# Nanobody design against a TfoX/Sxy family protein

The target is a TfoX/Sxy family protein from Alphaproteobacteria.

Target sequence: MAPSADFLAFLKDQLRGLGHITTRRMFSGAGLYCDGLIFALILRDTLYFKVDDGNRQAYEAEGLEPFTYEARGRKVRIGAYWQVPERLFDDPDEMLDWARGALAAARRAPAKKKPRAKSKRASG

Starting nanobody (numbered sequentially, not by an antibody scheme): QVQLQESGGGLVQAGGSLRLSCAASGNLSDFDGVGWYRQAPGKEREFVAGIIWLLIYYADSVKGRFTISRDNAKNTVYLQMNSLKPEDTAVYYCAAVNIDEARDYWGQGTQVTVSS

All structures and binding changes here are a computational model's predictions, not measurements.

## Trial 1

Gly33→Arg in CDR1 accompanies Asn98→Gln and Arg103→Asp in CDR3. The original residues only graze the target, at Phe27, Lys113 and Arg24 respectively. The set is predicted to impair binding severely, and no reliable pose emerges. Arginine may be too large for the space beside target Phe27, though any of the substitutions could be responsible.

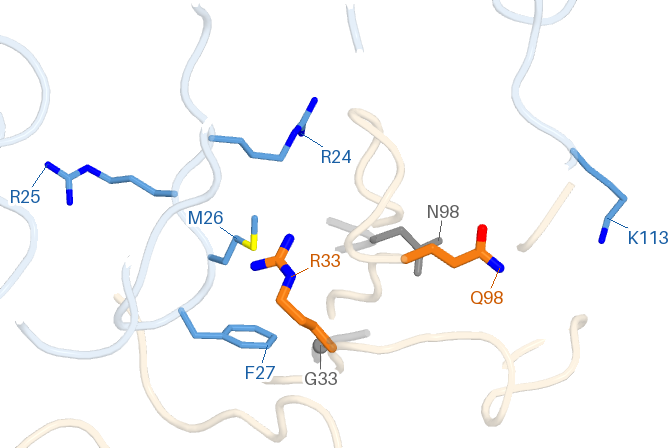
Gly33→Arg and Asn98→Gln near target Arg24, Phe27 and Lys113, with old side chains gray, new ones orange and target residues blue. Only one of the repeated predictions is pictured each time, with dashes for its possible hydrogen bonds; only those that persist from model to model count as bonds in the text.

## Trial 2

Ile56→Val shortens a CDR2 residue that brushes target Arg44. Ile99→Arg replaces a CDR3 side chain lying against target Met26, Ile38, Leu41 and Tyr81, whose backbone hydrogen-bonds to target Tyr33. Together they are predicted to impair binding. The model cannot place the nanobody with confidence. A charge may sit poorly in that hydrophobic patch, but the two effects are not separated.

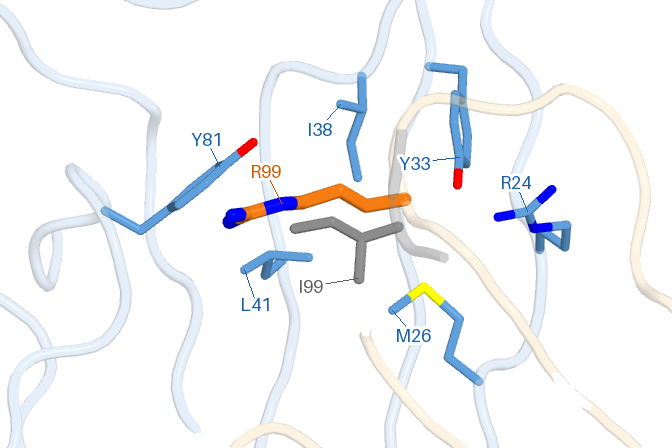
Ile99→Arg among target Met26, Tyr33, Ile38, Leu41 and Tyr81.

## Trial 3

Val97→Asn, Ile99→Met and Glu101→Arg all fall in CDR3. Val97 rests on target Phe27, Ile99 occupies the hydrophobic patch, and Glu101 skims target Tyr33 and Lys113. The prediction is for impaired binding.

The pose shifts, bringing binder Ala95 against Phe27. Asn97 still meets that ring, Met99 keeps the patch contacts except Tyr81, and the Arg101 backbone hydrogen-bonds to target Arg24. A polar amide beside Phe27 and added positive charge near a basic surface are both plausible costs.

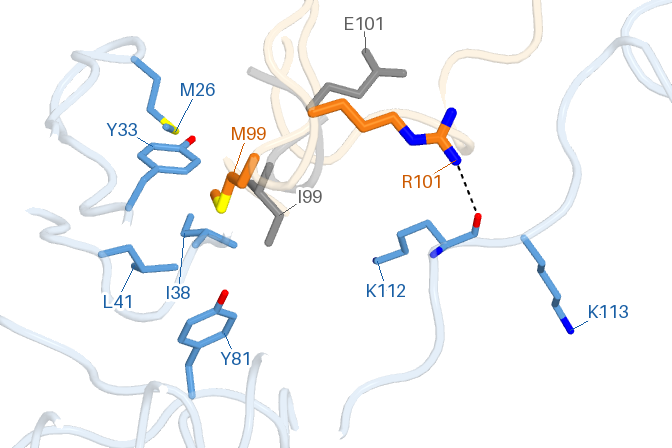
Ile99→Met and Glu101→Arg with target Met26, Tyr33, Ile38, Tyr81 and Lys113.

## Trial 4

Asp100→Asn removes the charge from a CDR3 residue in slight contact with target Ile38, Lys112 and Lys113. Predicted binding is essentially unchanged, and the parent stays. Asn100 remains loosely beside Ile38 and Lys112, suggesting that the charge contributes little here.

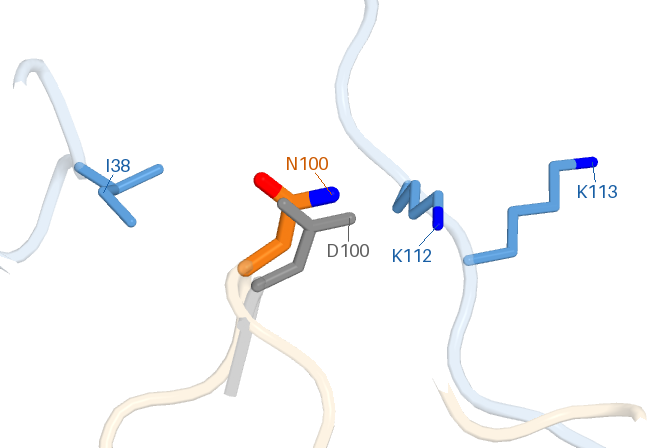
Asp100→Asn beside target Ile38, Lys112 and Lys113.

## Trial 5

This trial combines Asp30→Asn in CDR1 with Ala95→Arg and Ile99→Arg in CDR3. Asp30 grazes target Lys113, Ala95 grazes target Phe27, and Ile99 sits in the hydrophobic patch. The model predicts about the same binding, so none is kept.

Asn30 has no stable contact. Arg95 lies against Phe27 and hydrogen-bonds to the target Arg25 backbone, but comes near the like charge of target Arg24. Arg99 loses target Leu41 and Tyr81 while keeping Met26, Ile38 and the backbone bond to Tyr33. Binder Trp53 trades target Tyr69 for Leu43, and binder Val97 reaches Met26. Gains may offset losses. Arginine at 99 is evidently tolerable in some settings, so it cannot simply be blamed for trial 2.

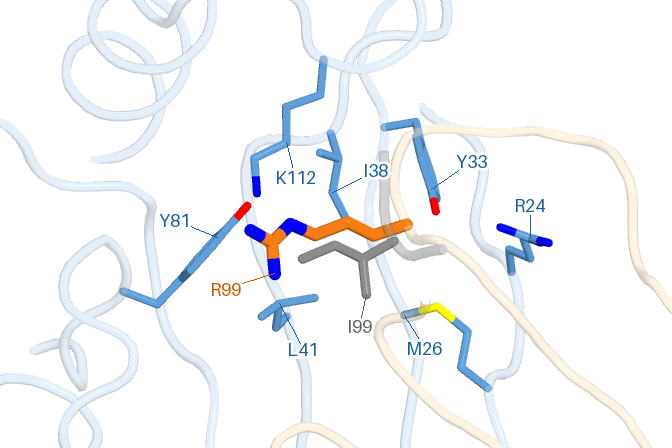
Ile99→Arg with target Met26, Tyr33, Ile38, Leu41 and Tyr81.

## Trial 6

Gly35→Leu adds a side chain at a CDR1 position that just reaches target Phe27. This single substitution is predicted to impair binding greatly and leaves no dependable pose. Glycine probably provides room for the target's ring, which leucine would take up.

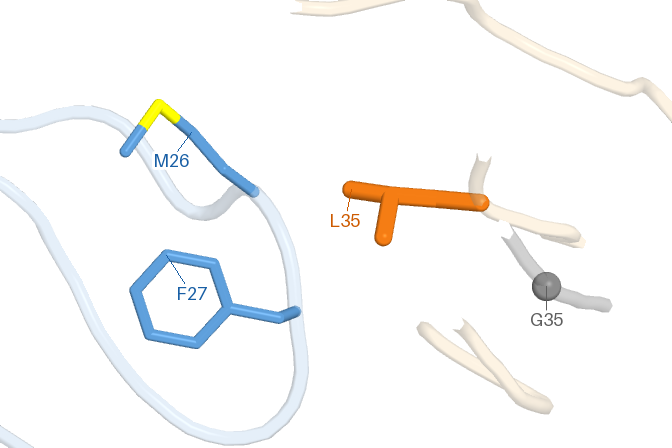
Gly35→Leu next to target Met26 and Phe27.

## Trial 7

Gly33→Ser is joined by Ala102→Pro and Arg103→Lys. Gly33 lightly contacts target Phe27, the Ala102 backbone hydrogen-bonds to target Arg24, and Arg103 brushes the same arginine. The combination is predicted to impair binding.

Ser33 meets Phe27, while binder Ile52 loses it. Pro102 no longer bonds to Arg24, although the Lys103 backbone now does, and the binder Leu54 backbone gains a bond to target Tyr69. Proline may constrain CDR3 unfavorably, or serine may disturb the fit around Phe27.

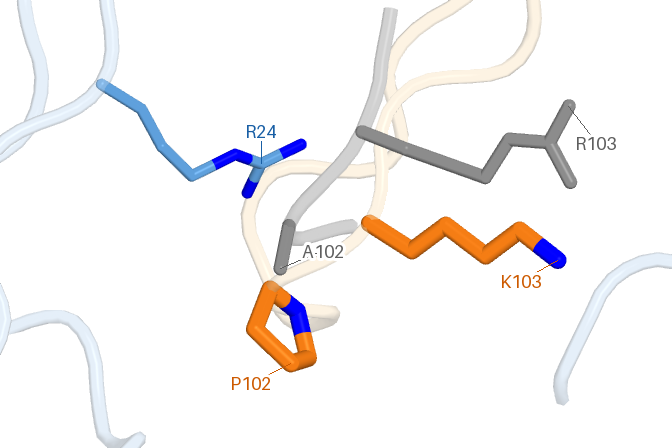
Ala102→Pro and Arg103→Lys beside target Arg24.

## Trial 8

Leu54→Ile and Tyr57→Leu alter CDR2, where Leu54 contacts target Tyr69 and Ala71, and Tyr57 contacts target Ser28 and Arg44. Little change in binding is predicted, and the parent is retained.

Ile54 exchanges Ala71 for target Val76 and adds a backbone hydrogen bond to Tyr69. Leu57 makes only glancing contacts, while binder Leu55 picks up Arg44. The loop appears to redistribute its contacts without net benefit.

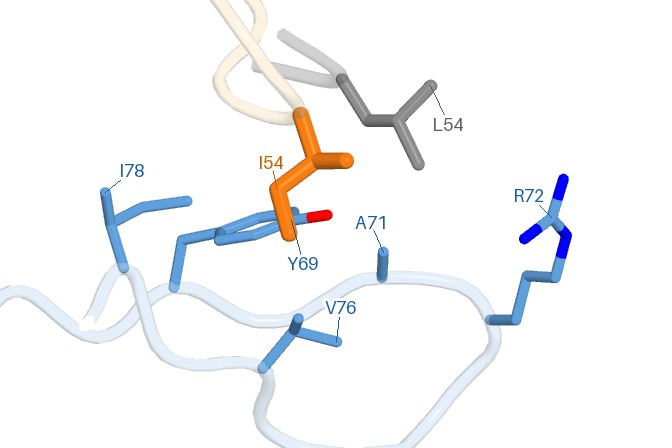
Leu54→Ile near target Tyr69, Ala71 and Val76.

## Trial 9

Leu55→Met replaces a CDR2 side chain resting against target Phe67. It is predicted to improve binding, and this design becomes the parent.

Met55 touches both Phe67 and Tyr69 of the target, and the binder Leu54 backbone gains a hydrogen bond to Tyr69. Methionine is longer and more flexible than leucine, and its polarizable sulfur suits aromatic rings, which probably helps it span the pair.

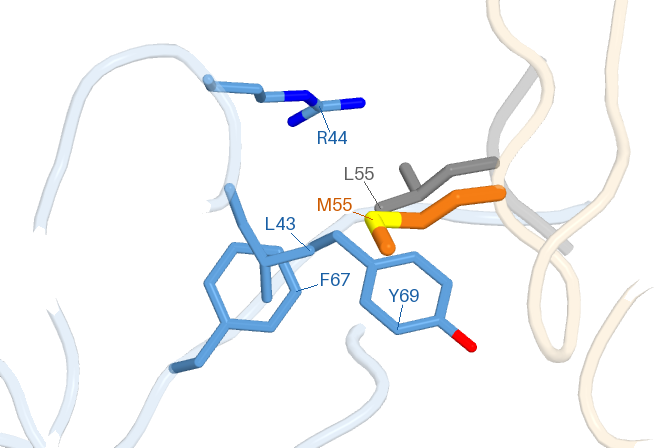
Leu55→Met with target Leu43, Arg44, Phe67 and Tyr69.

## Trial 10

Gly50→Ile and Tyr57→His in CDR2 come with Arg103→Lys. In the parent, Gly50 skims target Phe27, Tyr57 lies against target Ser28 and Arg44, and the Arg103 backbone bonds to target Arg24. These substitutions are predicted to impair binding sharply, with no trustworthy pose. Isoleucine crowding Phe27 is a reasonable suspect, though it is not tested alone.

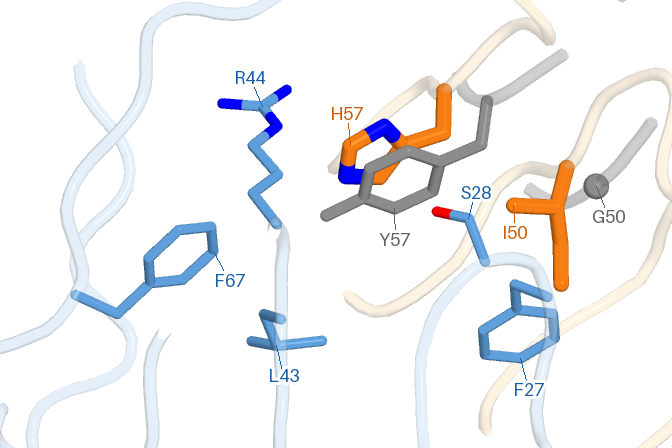
Gly50→Ile and Tyr57→His near target Phe27, Ser28 and Arg44.

## Trial 11

Asp100→Glu lengthens an acidic side chain that, in this parent, forms a salt bridge with target Lys112. Computed binding stays about level, so Asp100 remains. Glu100 still touches Lys112 but pairs with target Lys50 instead. Exchanging one salt bridge for another seems to gain nothing.

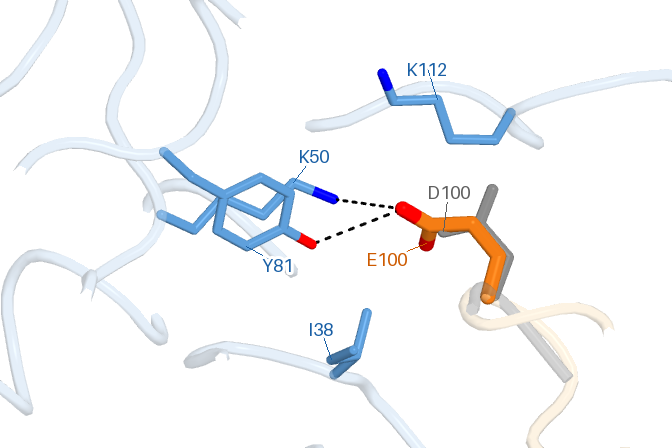
Asp100→Glu with target Ile38, Lys50, Tyr81 and Lys112.

## Trial 12

Gly33→Asn, Asp100→Glu and Glu101→Gly are made together. Gly33 borders target Phe27, Asp100 pairs with target Lys112, and the Glu101 backbone hydrogen-bonds to target Arg24 and Tyr33. Predicted binding is heavily impaired, and the model finds no convincing pose. Since Glu100 alone is neutral, crowding by Asn33 or loosening of CDR3 by Gly101 is a likelier cause.

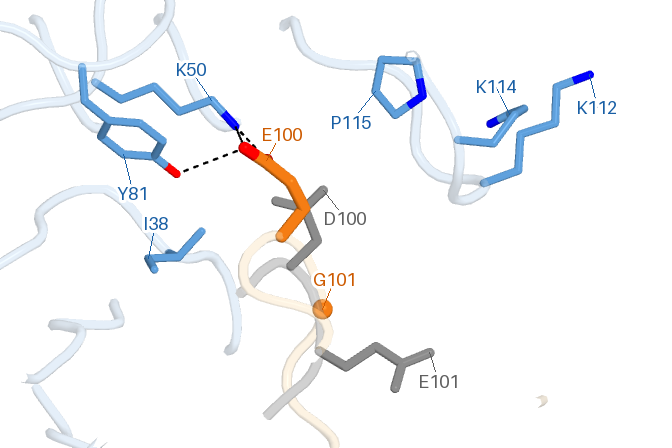
Asp100→Glu and Glu101→Gly near target Lys50, Lys112, Lys114 and Pro115.

## Trial 13

Gly50→Pro changes another glycine bordering target Phe27, while Glu101→Gln neutralizes the residue whose backbone bonds to target Arg24 and Tyr33. The pair is predicted to impair binding. Pro50 presses against Phe27, and Gln101 loses its hydrogen bonds, only brushing Tyr33. Either that loss or backbone strain from proline could explain the result.

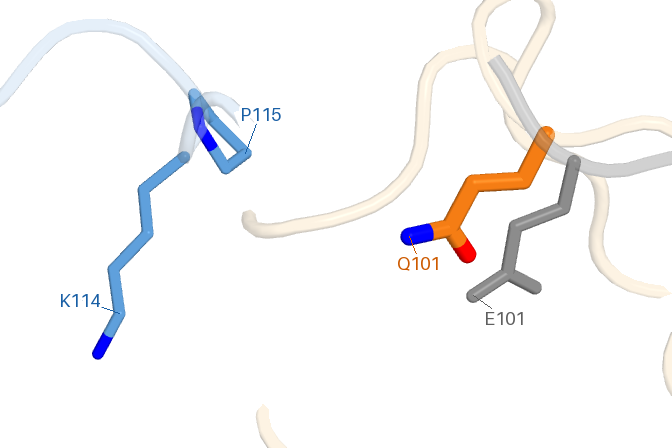
Glu101→Gln with target Lys114 and Pro115.

## Trial 14

Asp30→Glu lengthens a CDR1 residue with no stable target contact, and Val97→Leu enlarges one that sits against target Phe27. The model predicts improved binding, and both are carried forward.

Leu97 reaches target Met26 as well as Phe27, and binder Glu101 gains contact with target Lys114. Glu30 still has no steady partner. Fuller hydrophobic packing by leucine is the more likely explanation, although the substitutions are not separated.

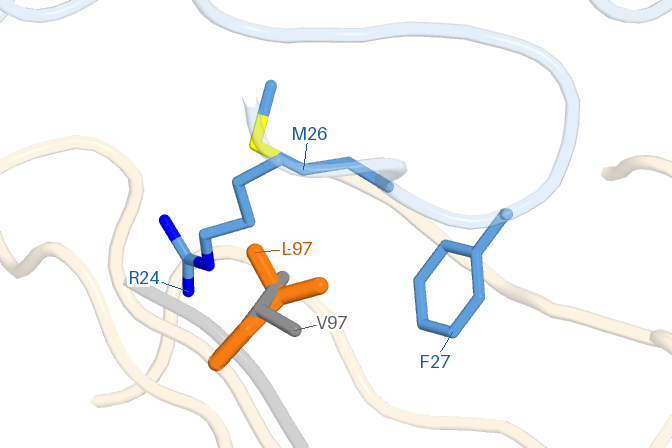
Val97→Leu beside target Arg24, Met26 and Phe27.

## Trial 15

Ala102→Tyr puts an aromatic ring where alanine touches target Tyr33. The substitution is predicted to impair binding. Yet Tyr102 contacts target Thr22, Arg24 and Tyr33 and hydrogen-bonds to the Thr23 backbone. These added contacts do not explain the decline.

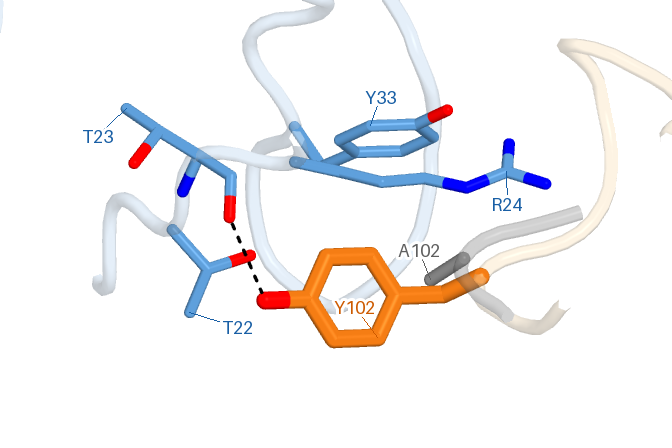
Ala102→Tyr against target Thr22, Thr23, Arg24 and Tyr33.

## Trial 16

Tyr57→Leu is paired with Leu97→Thr. Tyr57 contacts target Ser28, and Leu97 spans target Met26 and Phe27. Impaired binding is predicted.

Leu57 only skims target Ser28 and Arg44, and Thr97 keeps Phe27 but loses Met26. Binder Val2 and Phe31 also leave target Pro115, and binder Trp53 leaves target Tyr69. The smaller, more polar threonine may fit poorly, in line with the reading of trial 14.

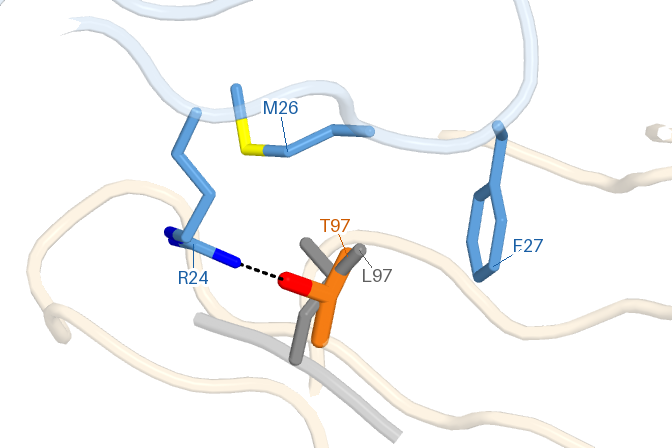
Leu97→Thr beside target Arg24, Met26 and Phe27.

## Trial 17

Gly33→Leu adds bulk at the edge of target Phe27, and Asp100→Tyr replaces the salt-bridge partner of target Lys112. They are predicted to impair binding by a wide margin.

Leu33 contacts target Met26 and Phe27, and Tyr100 lies against target Ile38 and Lys112 without a salt bridge. The pose moves: binder Tyr37 loses its hydrogen bond to the Phe27 backbone, and binder Val2 and Phe31 lose target Pro115. Leucine may push Phe27 out of place, though tyrosine could also contribute.

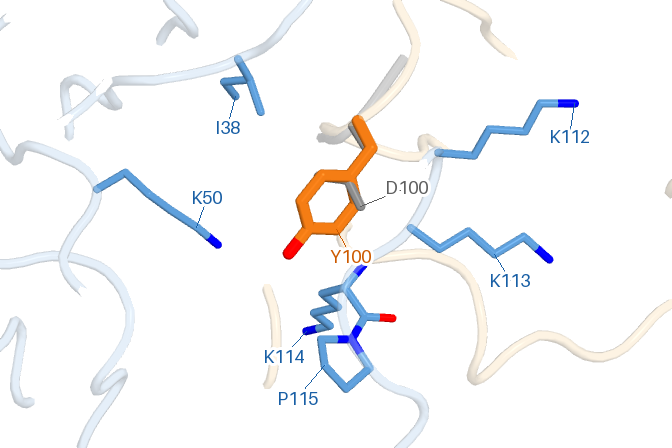
Asp100→Tyr near target Ile38, Lys50 and Lys112.

## Trial 18

Ile52→Leu and Tyr57→Leu in CDR2 are combined with Ala102→Tyr in CDR3. The parent's residues touch target Phe27, Ser28 and Tyr33 respectively. This set is predicted to improve binding greatly, and all three are kept.

Both leucines lie against Phe27. Tyr102 again covers target Thr22, Arg24 and Tyr33 and bonds to the Thr23 backbone. Binder Val2 and Phe31 lose target Pro115, and binder Glu101 loses target Lys114.

Tyr102 alone is unfavorable, and Leu57 brings no gain in its earlier combinations. Leu52 may let Leu57 close around Phe27 in a way that also suits Tyr102, but no variant isolates its role.

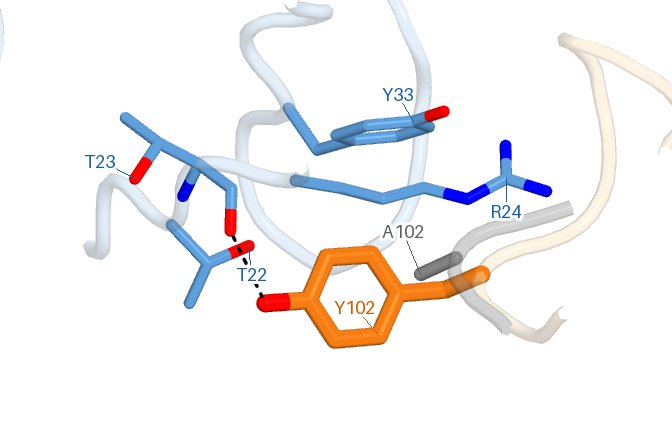
Ala102→Tyr with target Thr22, Thr23, Arg24 and Tyr33.

## Final design

The best design comes from trial 18 and carries Asp30→Glu, Ile52→Leu, Leu55→Met, Tyr57→Leu, Val97→Leu and Ala102→Tyr. It is predicted to bind far better than the starting nanobody, with a confidently modelled interface.

Final sequence: QVQLQESGGGLVQAGGSLRLSCAASGNLSEFDGVGWYRQAPGKEREFVAGILWLMILYADSVKGRFTISRDNAKNTVYLQMNSLKPEDTAVYYCAALNIDEYRDYWGQGTQVTVSS

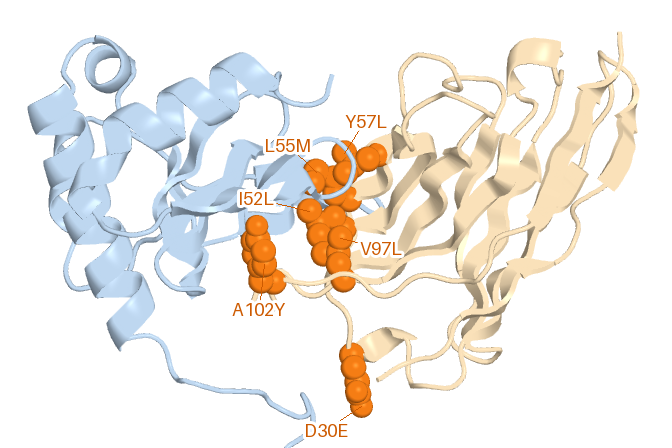
The final complex, with the target pale blue, the binder pale orange and side chains that differ from the start as orange spheres.

## What the target wants from a binder

The predictions favor a hydrophobic enclosure for target Phe27, formed by the binder's framework Tyr37 and Phe47 and its leucines at 52, 57 and 97. Tyr37 also hydrogen-bonds to the Phe27 backbone. The neighboring binder glycines at 33, 35 and 50 are best left alone: every design replacing one scores lower, though only Gly35 is tested by itself.

In CDR2, large nonpolar side chains are favored. Trp53 covers target Leu41, Leu43, Phe67, Tyr69 and Ile78, Leu54 meets Tyr69 and Ala71, and flexible Met55 spans Phe67 and Tyr69.

In CDR3, Ile99 suits target Met26, Ile38 and Tyr81. Target Arg24 takes backbone hydrogen bonds from binder residues 98, 101 and 103 and a salt bridge from Asp104. Tyrosine at 102 is favored only alongside the CDR2 leucines at 52 and 57, while position 100 accepts Asp, Asn or Glu.

The predictions argue against crowding Phe27, placing small polar residues at 97, or putting proline at 50 or 102, although most of that evidence comes from combined substitutions.